# A nanobody against a secretion system C-terminal sorting domain-containing protein

The starting design is a 118-residue nanobody whose three CDRs meet a largely hydrophobic patch of strands and loops on its target, a secretion system C-terminal sorting domain-containing protein from Bacteroidota.

Target sequence: MKLLYKIFLLAMLPLGFMVQDVKAQNVEQQRTLSTSDKKMIAYPIPANSAVYFKISVALRNEAKTVELVNVIGKTVAIQNINADGNDIVFGGLNQLPEGIYIGVMKNTEGKIIQTTKLMIQH

Starting nanobody: QVQLVETGGGLVQAGGSLRLSCATSGFISDNDKVGWYRQAPGKERELVASIILGDTIYYADSVKGRFTISRDNAKNTISLEMNSLKPDDTAVYYCNIKDLGPSRADNWGQGTQVTVSS

The two are predicted to dock like this:
Amino acid sequence: MKLLYKIFLLAMLPLGFMVQDVKAQNVEQQRTLSTSDKKMIAYPIPANSAVYFKISVALRNEAKTVELVNVIGKTVAIQNINADGNDIVFGGLNQLPEGIYIGVMKNTEGKIIQTTKLMIQH
Amino acid sequence: QVQLVETGGGLVQAGGSLRLSCATSGFISDNDKVGWYRQAPGKERELVASIILGDTIYYADSVKGRFTISRDNAKNTISLEMNSLKPDDTAVYYCNIKDLGPSRADNWGQGTQVTVSS
Repeated sequence: MKLLYKIFLLAMLPLGFMVQDVKAQNVEQQRTLSTSDKKMIAYPIPANSAVYFKISVALRNEAKTVELVNVIGKTVAIQNINADGNDIVFGGLNQLPEGIYIGVMKNTEGKIIQTTKLMIQH
Repeated sequence: QVQLVETGGGLVQAGGSLRLSCATSGFISDNDKVGWYRQAPGKERELVASIILGDTIYYADSVKGRFTISRDNAKNTISLEMNSLKPDDTAVYYCNIKDLGPSRADNWGQGTQVTVSS
């Protein structure tokens, strides 16, 4: 009679540890995927006669053009993004008024996908 | 097609204030240019103030320091606060939204009269 109740107590070990590891891995995976390396950086700031745009690899896969836009939304220059990986350059900036400009990256559909502010000073 | 309706115009004495409001029937995108234009009798329409690409603000030199443009995307409104009004500010004021992205839509309100008496 005493042996039968001891066997009953050993059958109740929990199985709960595996479920939490899957959830933790999914959260860490999602955080890694949501960490954006998509960016466009303009330099130098302020720019004098030329400005360069450094574009991350992730953006180059979907980007088509960069437009240089003035403070009232007028496009003053446009460059195609090519496959060579070089920074995008806008020269001849000494012909433009001083002030704030925006680099506007568009995809093939004309959708704006990234913007970067810059200053032109002579 | 986005509908724009301006309100808040009227007659005011020089040195006074008015607040113009523009209600929109659609969402205002960060990719839009939103702006206020004005047209005085016998003159061409001129840009008074604009916001482009979410946060880049322009003011005409004639209104800088006296006028403030703002937008509230949750309320679908664009506002122009006008202080220290002068007789030369007398005009019909128009709200405008222009898509800087793929649609290139360009929408105008009907205008509201602002008259500044001396």

Numbering runs sequentially along each chain, not by an antibody scheme. The binder's CDR2 covers target Val71, Ile72, Gly73 and Ile102, and its Asp55 forms a salt bridge with target Lys117. In CDR1, Asn31 rests on target Ile112 and Lys33 hydrogen-bonds to the backbone of target Ile72. CDR3 reaches target Lys106, Gly110 and Lys111. All structures and binding outcomes here are computed predictions, with no experiment behind them.

## G101I

This replacement is predicted to impair binding severely. Binder Gly101, in CDR3, only grazes target Gly110 and Ile112, and with isoleucine the nanobody cannot be placed reliably. The loop may need glycine's small size or backbone freedom.

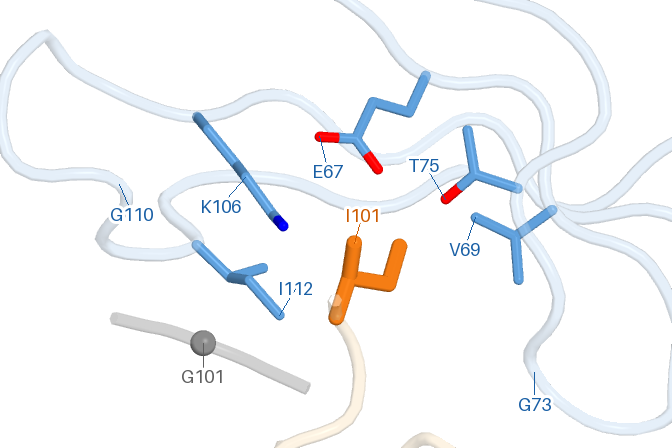
G101I overlaid on the earlier pose, with the old residue gray, the new one orange and target residues, including Gly110 and Ile112, blue. Each close-up shows one of several predicted models, with close polar atoms joined by dashes; the text goes by what most predictions agree on, which may be fewer bonds.

## L53P and A105S

Predicted affinity decreases sharply. Binder Leu53, in CDR2, lies against target Ile102, while Ala105 in CDR3 has no lasting contact. The variant has no dependable pose, so neither replacement can be singled out.

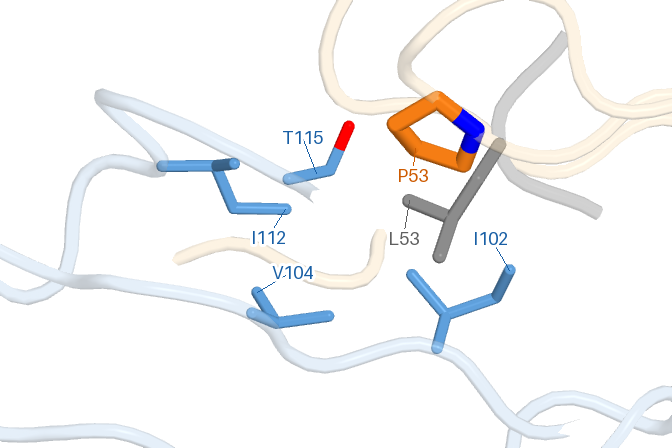
L53P beside target Ile102, Val104, Ile112 and Thr115.

## I28L and K33E

The modelled interface deteriorates badly, leaving no well-defined pose. Of these CDR1 residues, only Lys33 engages the target. Glutamate could not donate its hydrogen bond to the backbone of target Ile72, a plausible cause, although I28L may contribute.

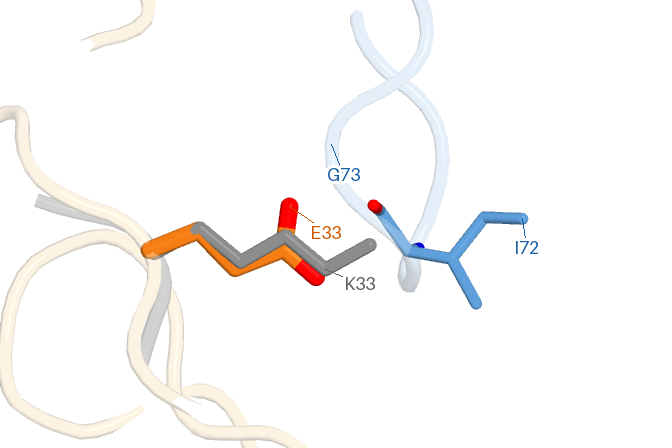
K33E overlaid on the earlier pose, near target Ile72 and Gly73.

## K33I and I52L

This variant is predicted to bind more tightly and becomes the working design. Binder Ile33 gives up the hydrogen bond and merely skims the target around Val71. In CDR2, Leu52 keeps target Val71 and Ile102 but releases Ile72 and Gly73.

The nanobody settles differently, bringing framework Tyr37 onto target Ile72 and framework Leu47 onto target Val71. Binder Thr56 moves from target Ile102 to Lys117, and binder Tyr58 leaves target Ile72. Better framework coverage of the hydrophobic loop may explain the pair's gain.

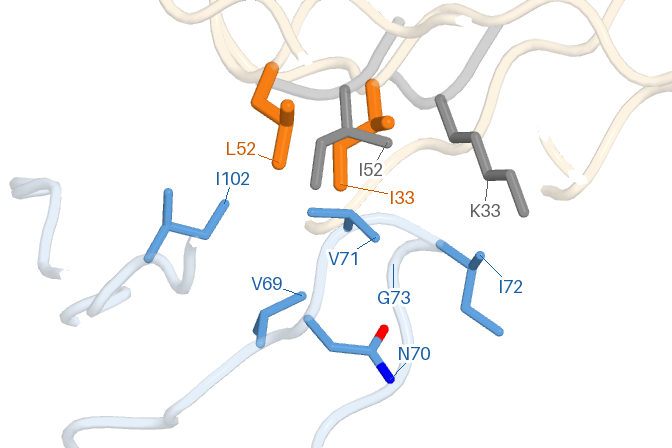
K33I and I52L with target Val69 through Gly73 and Ile102.

## N31I

Predicted affinity is essentially unchanged, and the working design stays. Asparagine and isoleucine at this CDR1 position both lean on target Ile112, so extra hydrophobicity seems to buy nothing.

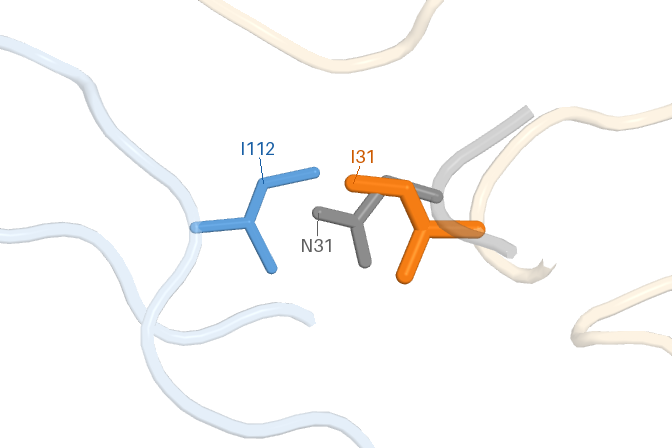
N31I next to target Ile112.

## D32F and L53P

The modelled interface improves, and both replacements are carried forward. Binder position 32, in CDR1, makes no persistent contact before or after. Binder Pro53 keeps target Ile102 but loses leucine's contact with Thr115. Elsewhere, binder Ser50 gains a hydrogen bond to the backbone of target Val71, binder Ile33 settles onto target Gly73, and binder Pro102 leaves target Lys111.

L53P fared badly alongside A105S in the starting design, so context or its partner matters. The present pair may reshape the loops, but the credit cannot be divided.

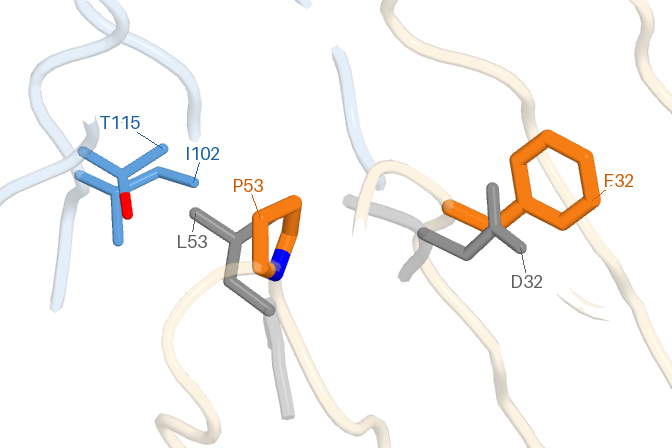
D32F and L53P with target Ile102 and Thr115.

## P53W and P102N

The variant is predicted to bind far more weakly. Binder Trp53 trades target Ile102 for Ile112 and Thr115, hydrogen-bonding to the latter. In CDR3, Asn102 exchanges proline's contact with target Gly110 for a hydrogen bond to the Glu109 backbone. The new bonds apparently cannot replace the prolines' packing or rigidity.

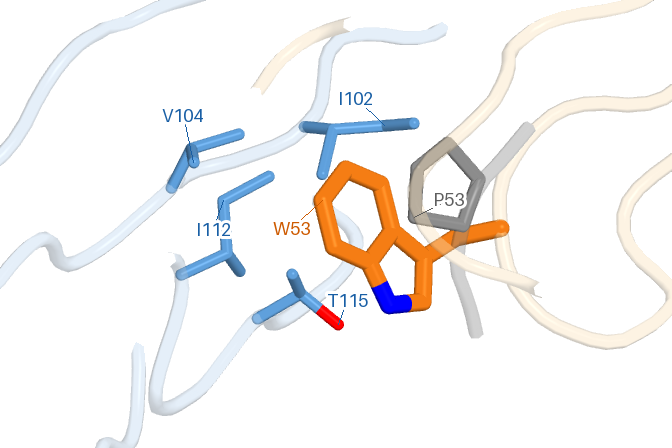
P53W among target Ile102, Val104, Ile112 and Thr115.

## N31D

The modelled interface is about as good as before, so the binder keeps Asn31. Aspartate still meets target Ile112, and binder Pro102 regains target Lys111 without evident benefit. A negative charge seems tolerated here.

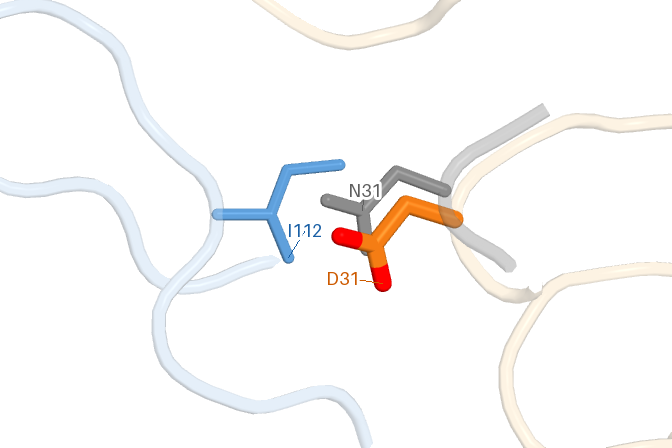
N31D beside target Ile112.

## S50Q and L100Y

Predicted affinity decreases steeply. Gln50 in CDR2 preserves the hydrogen bond to target Val71. In CDR3, Leu100 touches target Val69 and Gly73 and bonds through its backbone to target Lys106. Tyrosine spreads across target Val69, Val104, Lys106 and Ile112, but loses Gly73 and that bond.

Binder Pro53 slips from target Ile102 to Val104, while binder Asn31 and Tyr37 lose target Ile112 and Ile72, respectively. The bulky ring may displace its neighbours, though S50Q could share the blame.

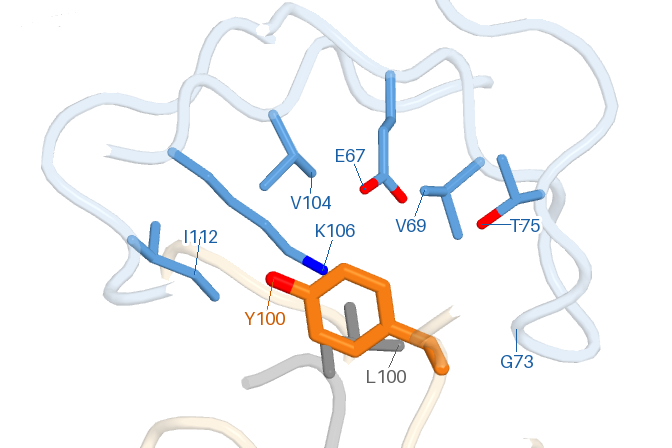
L100Y with target Val69, Gly73, Val104, Lys106 and Ile112.

## N31Q and R104E

Predicted binding holds about level, and neither replacement is kept. Binder Gln31 stays on target Ile112 and adds a hydrogen bond to its backbone. In CDR3, Glu104 removes a positive charge near target Lys106 but finds no stable partner. Binder Lys98 gains target Gly73 as binder Leu100 loses target Val69. These attractive-looking changes yield no net advantage.

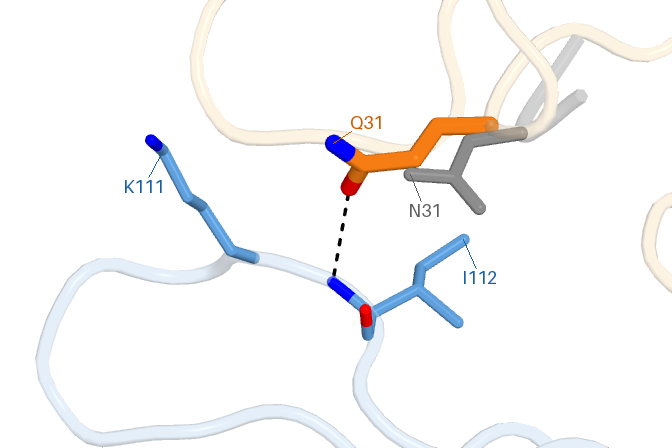
N31Q near target Lys111 and Ile112.

## P53H and G54F

These CDR2 replacements are predicted to impair binding greatly. Binder His53 leaves target Ile102 to lie against Thr115 and hydrogen-bond with it, while binder Phe54 loses glycine's faint touch on that threonine. As with tryptophan, exchanging Ile102 for Thr115 looks costly, though losing the glycine may also strain the loop.

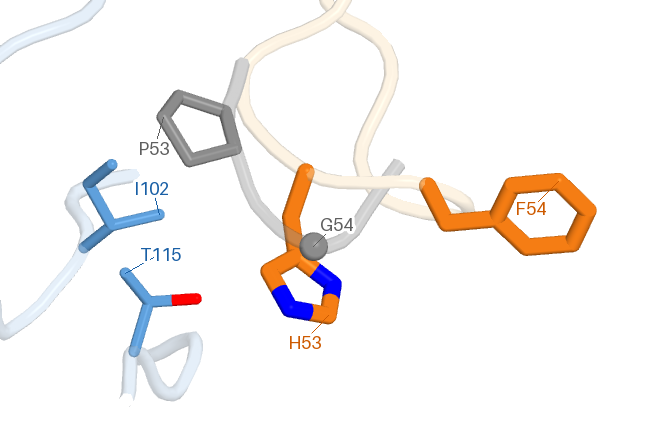
P53H and G54F with target Ile102 and Thr115.

## L100V and P102N

The modelled interface deteriorates. Binder Val100 touches target Val69, Val104 and Ile112 but loses Gly73 and the bond to Lys106. Binder Asn102 leaves target Gly110 and only brushes Gly73. Binder Tyr37 also loses target Ile72. CDR3 seems to be unseated, and moving its Arg104 away from target Lys106 does not compensate.

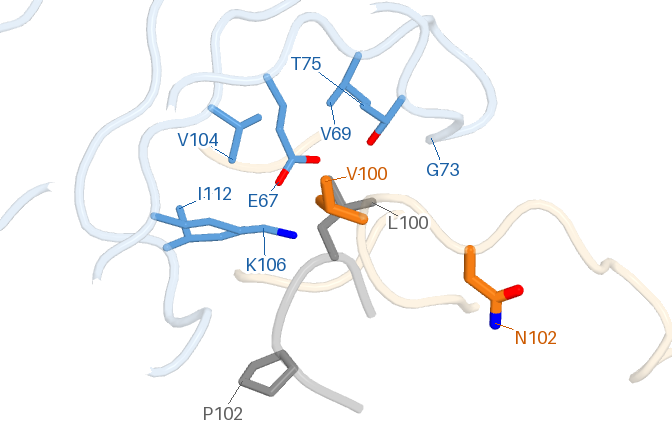
L100V and P102N amid target Val69, Gly73, Val104, Lys106, Gly110 and Ile112.

## I33A

Predicted affinity increases, and Ala33 joins the working design. Alanine has less contact with target Gly73 than isoleucine does, but binder Lys98 now rests there. Binder Pro102 recovers target Lys111, while binder Leu100 loses target Val69. A smaller CDR1 side chain probably gives CDR3 room to settle.

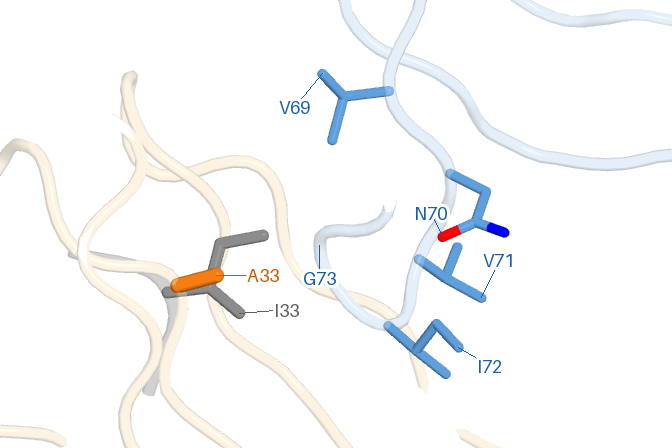
I33A facing target Val69 through Gly73.

## L100Q and P102D

This variant is predicted to bind much more weakly. Binder Gln100 hydrogen-bonds to the backbone of target Gly73 but loses the bond to Lys106, and binder Asp102 abandons target Gly110 and Lys111. The nanobody shifts: its Pro53 moves from target Ile102 to Ile112, its Lys98 loses a hydrogen bond to the backbone of target Ile72, and its Arg104 leaves target Lys106. The polar pair seems unable to reproduce the fit of leucine and proline.

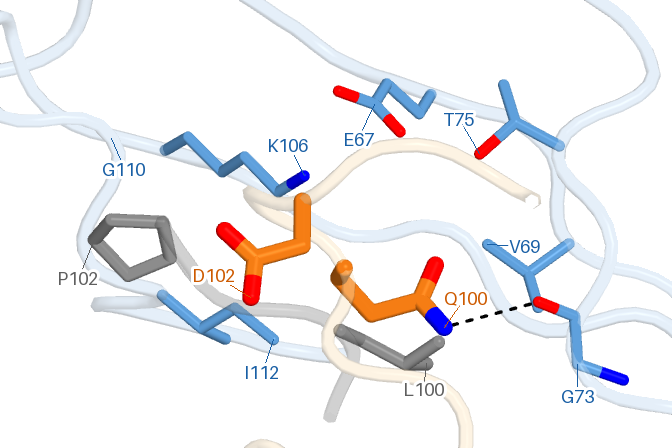
L100Q and P102D with target Gly73, Lys106, Gly110 and Ile112.

## T56L and Y58A

Predicted affinity decreases with this CDR2 pair. Binder Leu56 keeps target Lys117 but swaps Ile102 for Ile100. Binder Ala58 still reaches target Val71, presumably burying less of it than tyrosine does. Either change could account for the loss.

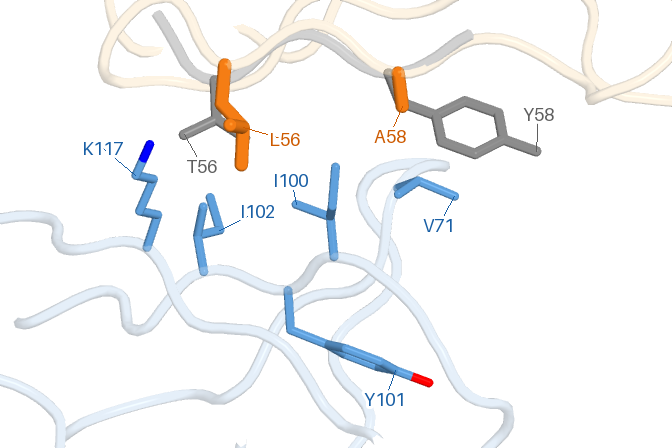
T56L and Y58A near target Val71, Ile100, Ile102 and Lys117.

## R104H

Predicted binding is much the same, and the binder retains Arg104. Histidine eases the like-charge pairing with target Lys106 and hardly contacts it. Together with the glutamate variant, this suggests the repulsion costs little.

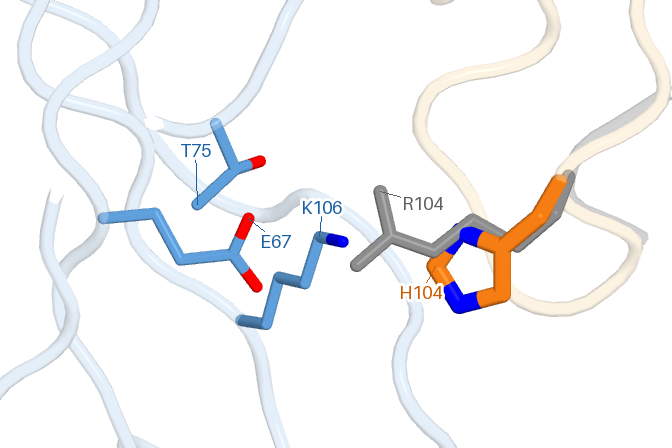
R104H with target Glu67, Thr75 and Lys106.

## The final design: D32F, K33A, I52L and L53P

The best design is the working design reached with I33A, and it is predicted to bind far more tightly than the start, with a confidently modelled interface.

Final nanobody: QVQLVETGGGLVQAGGSLRLSCATSGFISDNFAVGWYRQAPGKERELVASILPGDTIYYADSVKGRFTISRDNAKNTISLEMNSLKPDDTAVYYCNIKDLGPSRADNWGQGTQVTVSS

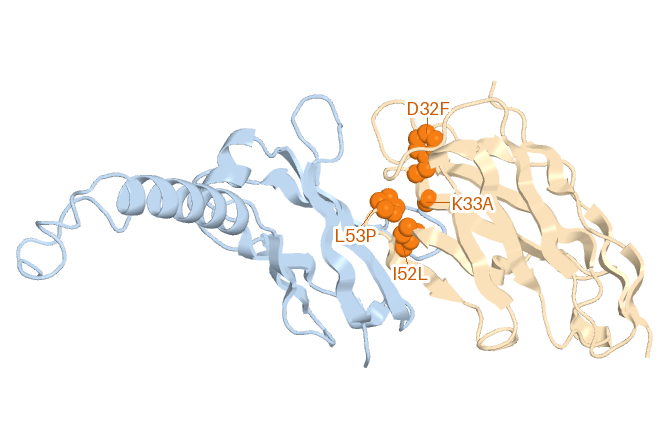
The final complex, with the target pale blue, the binder pale orange and side chains that differ from the start as orange spheres.

## What this target wants from a binder

The predictions favor hydrophobic cover for target Val71 and Ile72, supplied by binder Tyr37, Leu47, Leu52 and Tyr58, with binder Ser50 and Lys98 hydrogen-bonding to that loop's backbone. They also favor modest side chains over target Ile102, here binder Leu52, Pro53 and Thr56, and a small residue at binder position 33. In CDR3, the preferred run is Leu100, Gly101 and Pro102, which holds target Gly73, Lys106, Gly110 and Lys111.

Binder positions 31 and 104 tolerate each replacement tried. The models argue against isoleucine at binder position 101 and, on the evidence of paired replacements, against glutamate at 33, aromatics at 53 or 100, and polar residues at 100 or 102. New hydrogen bonds are not expected to repay the loss of the existing packing.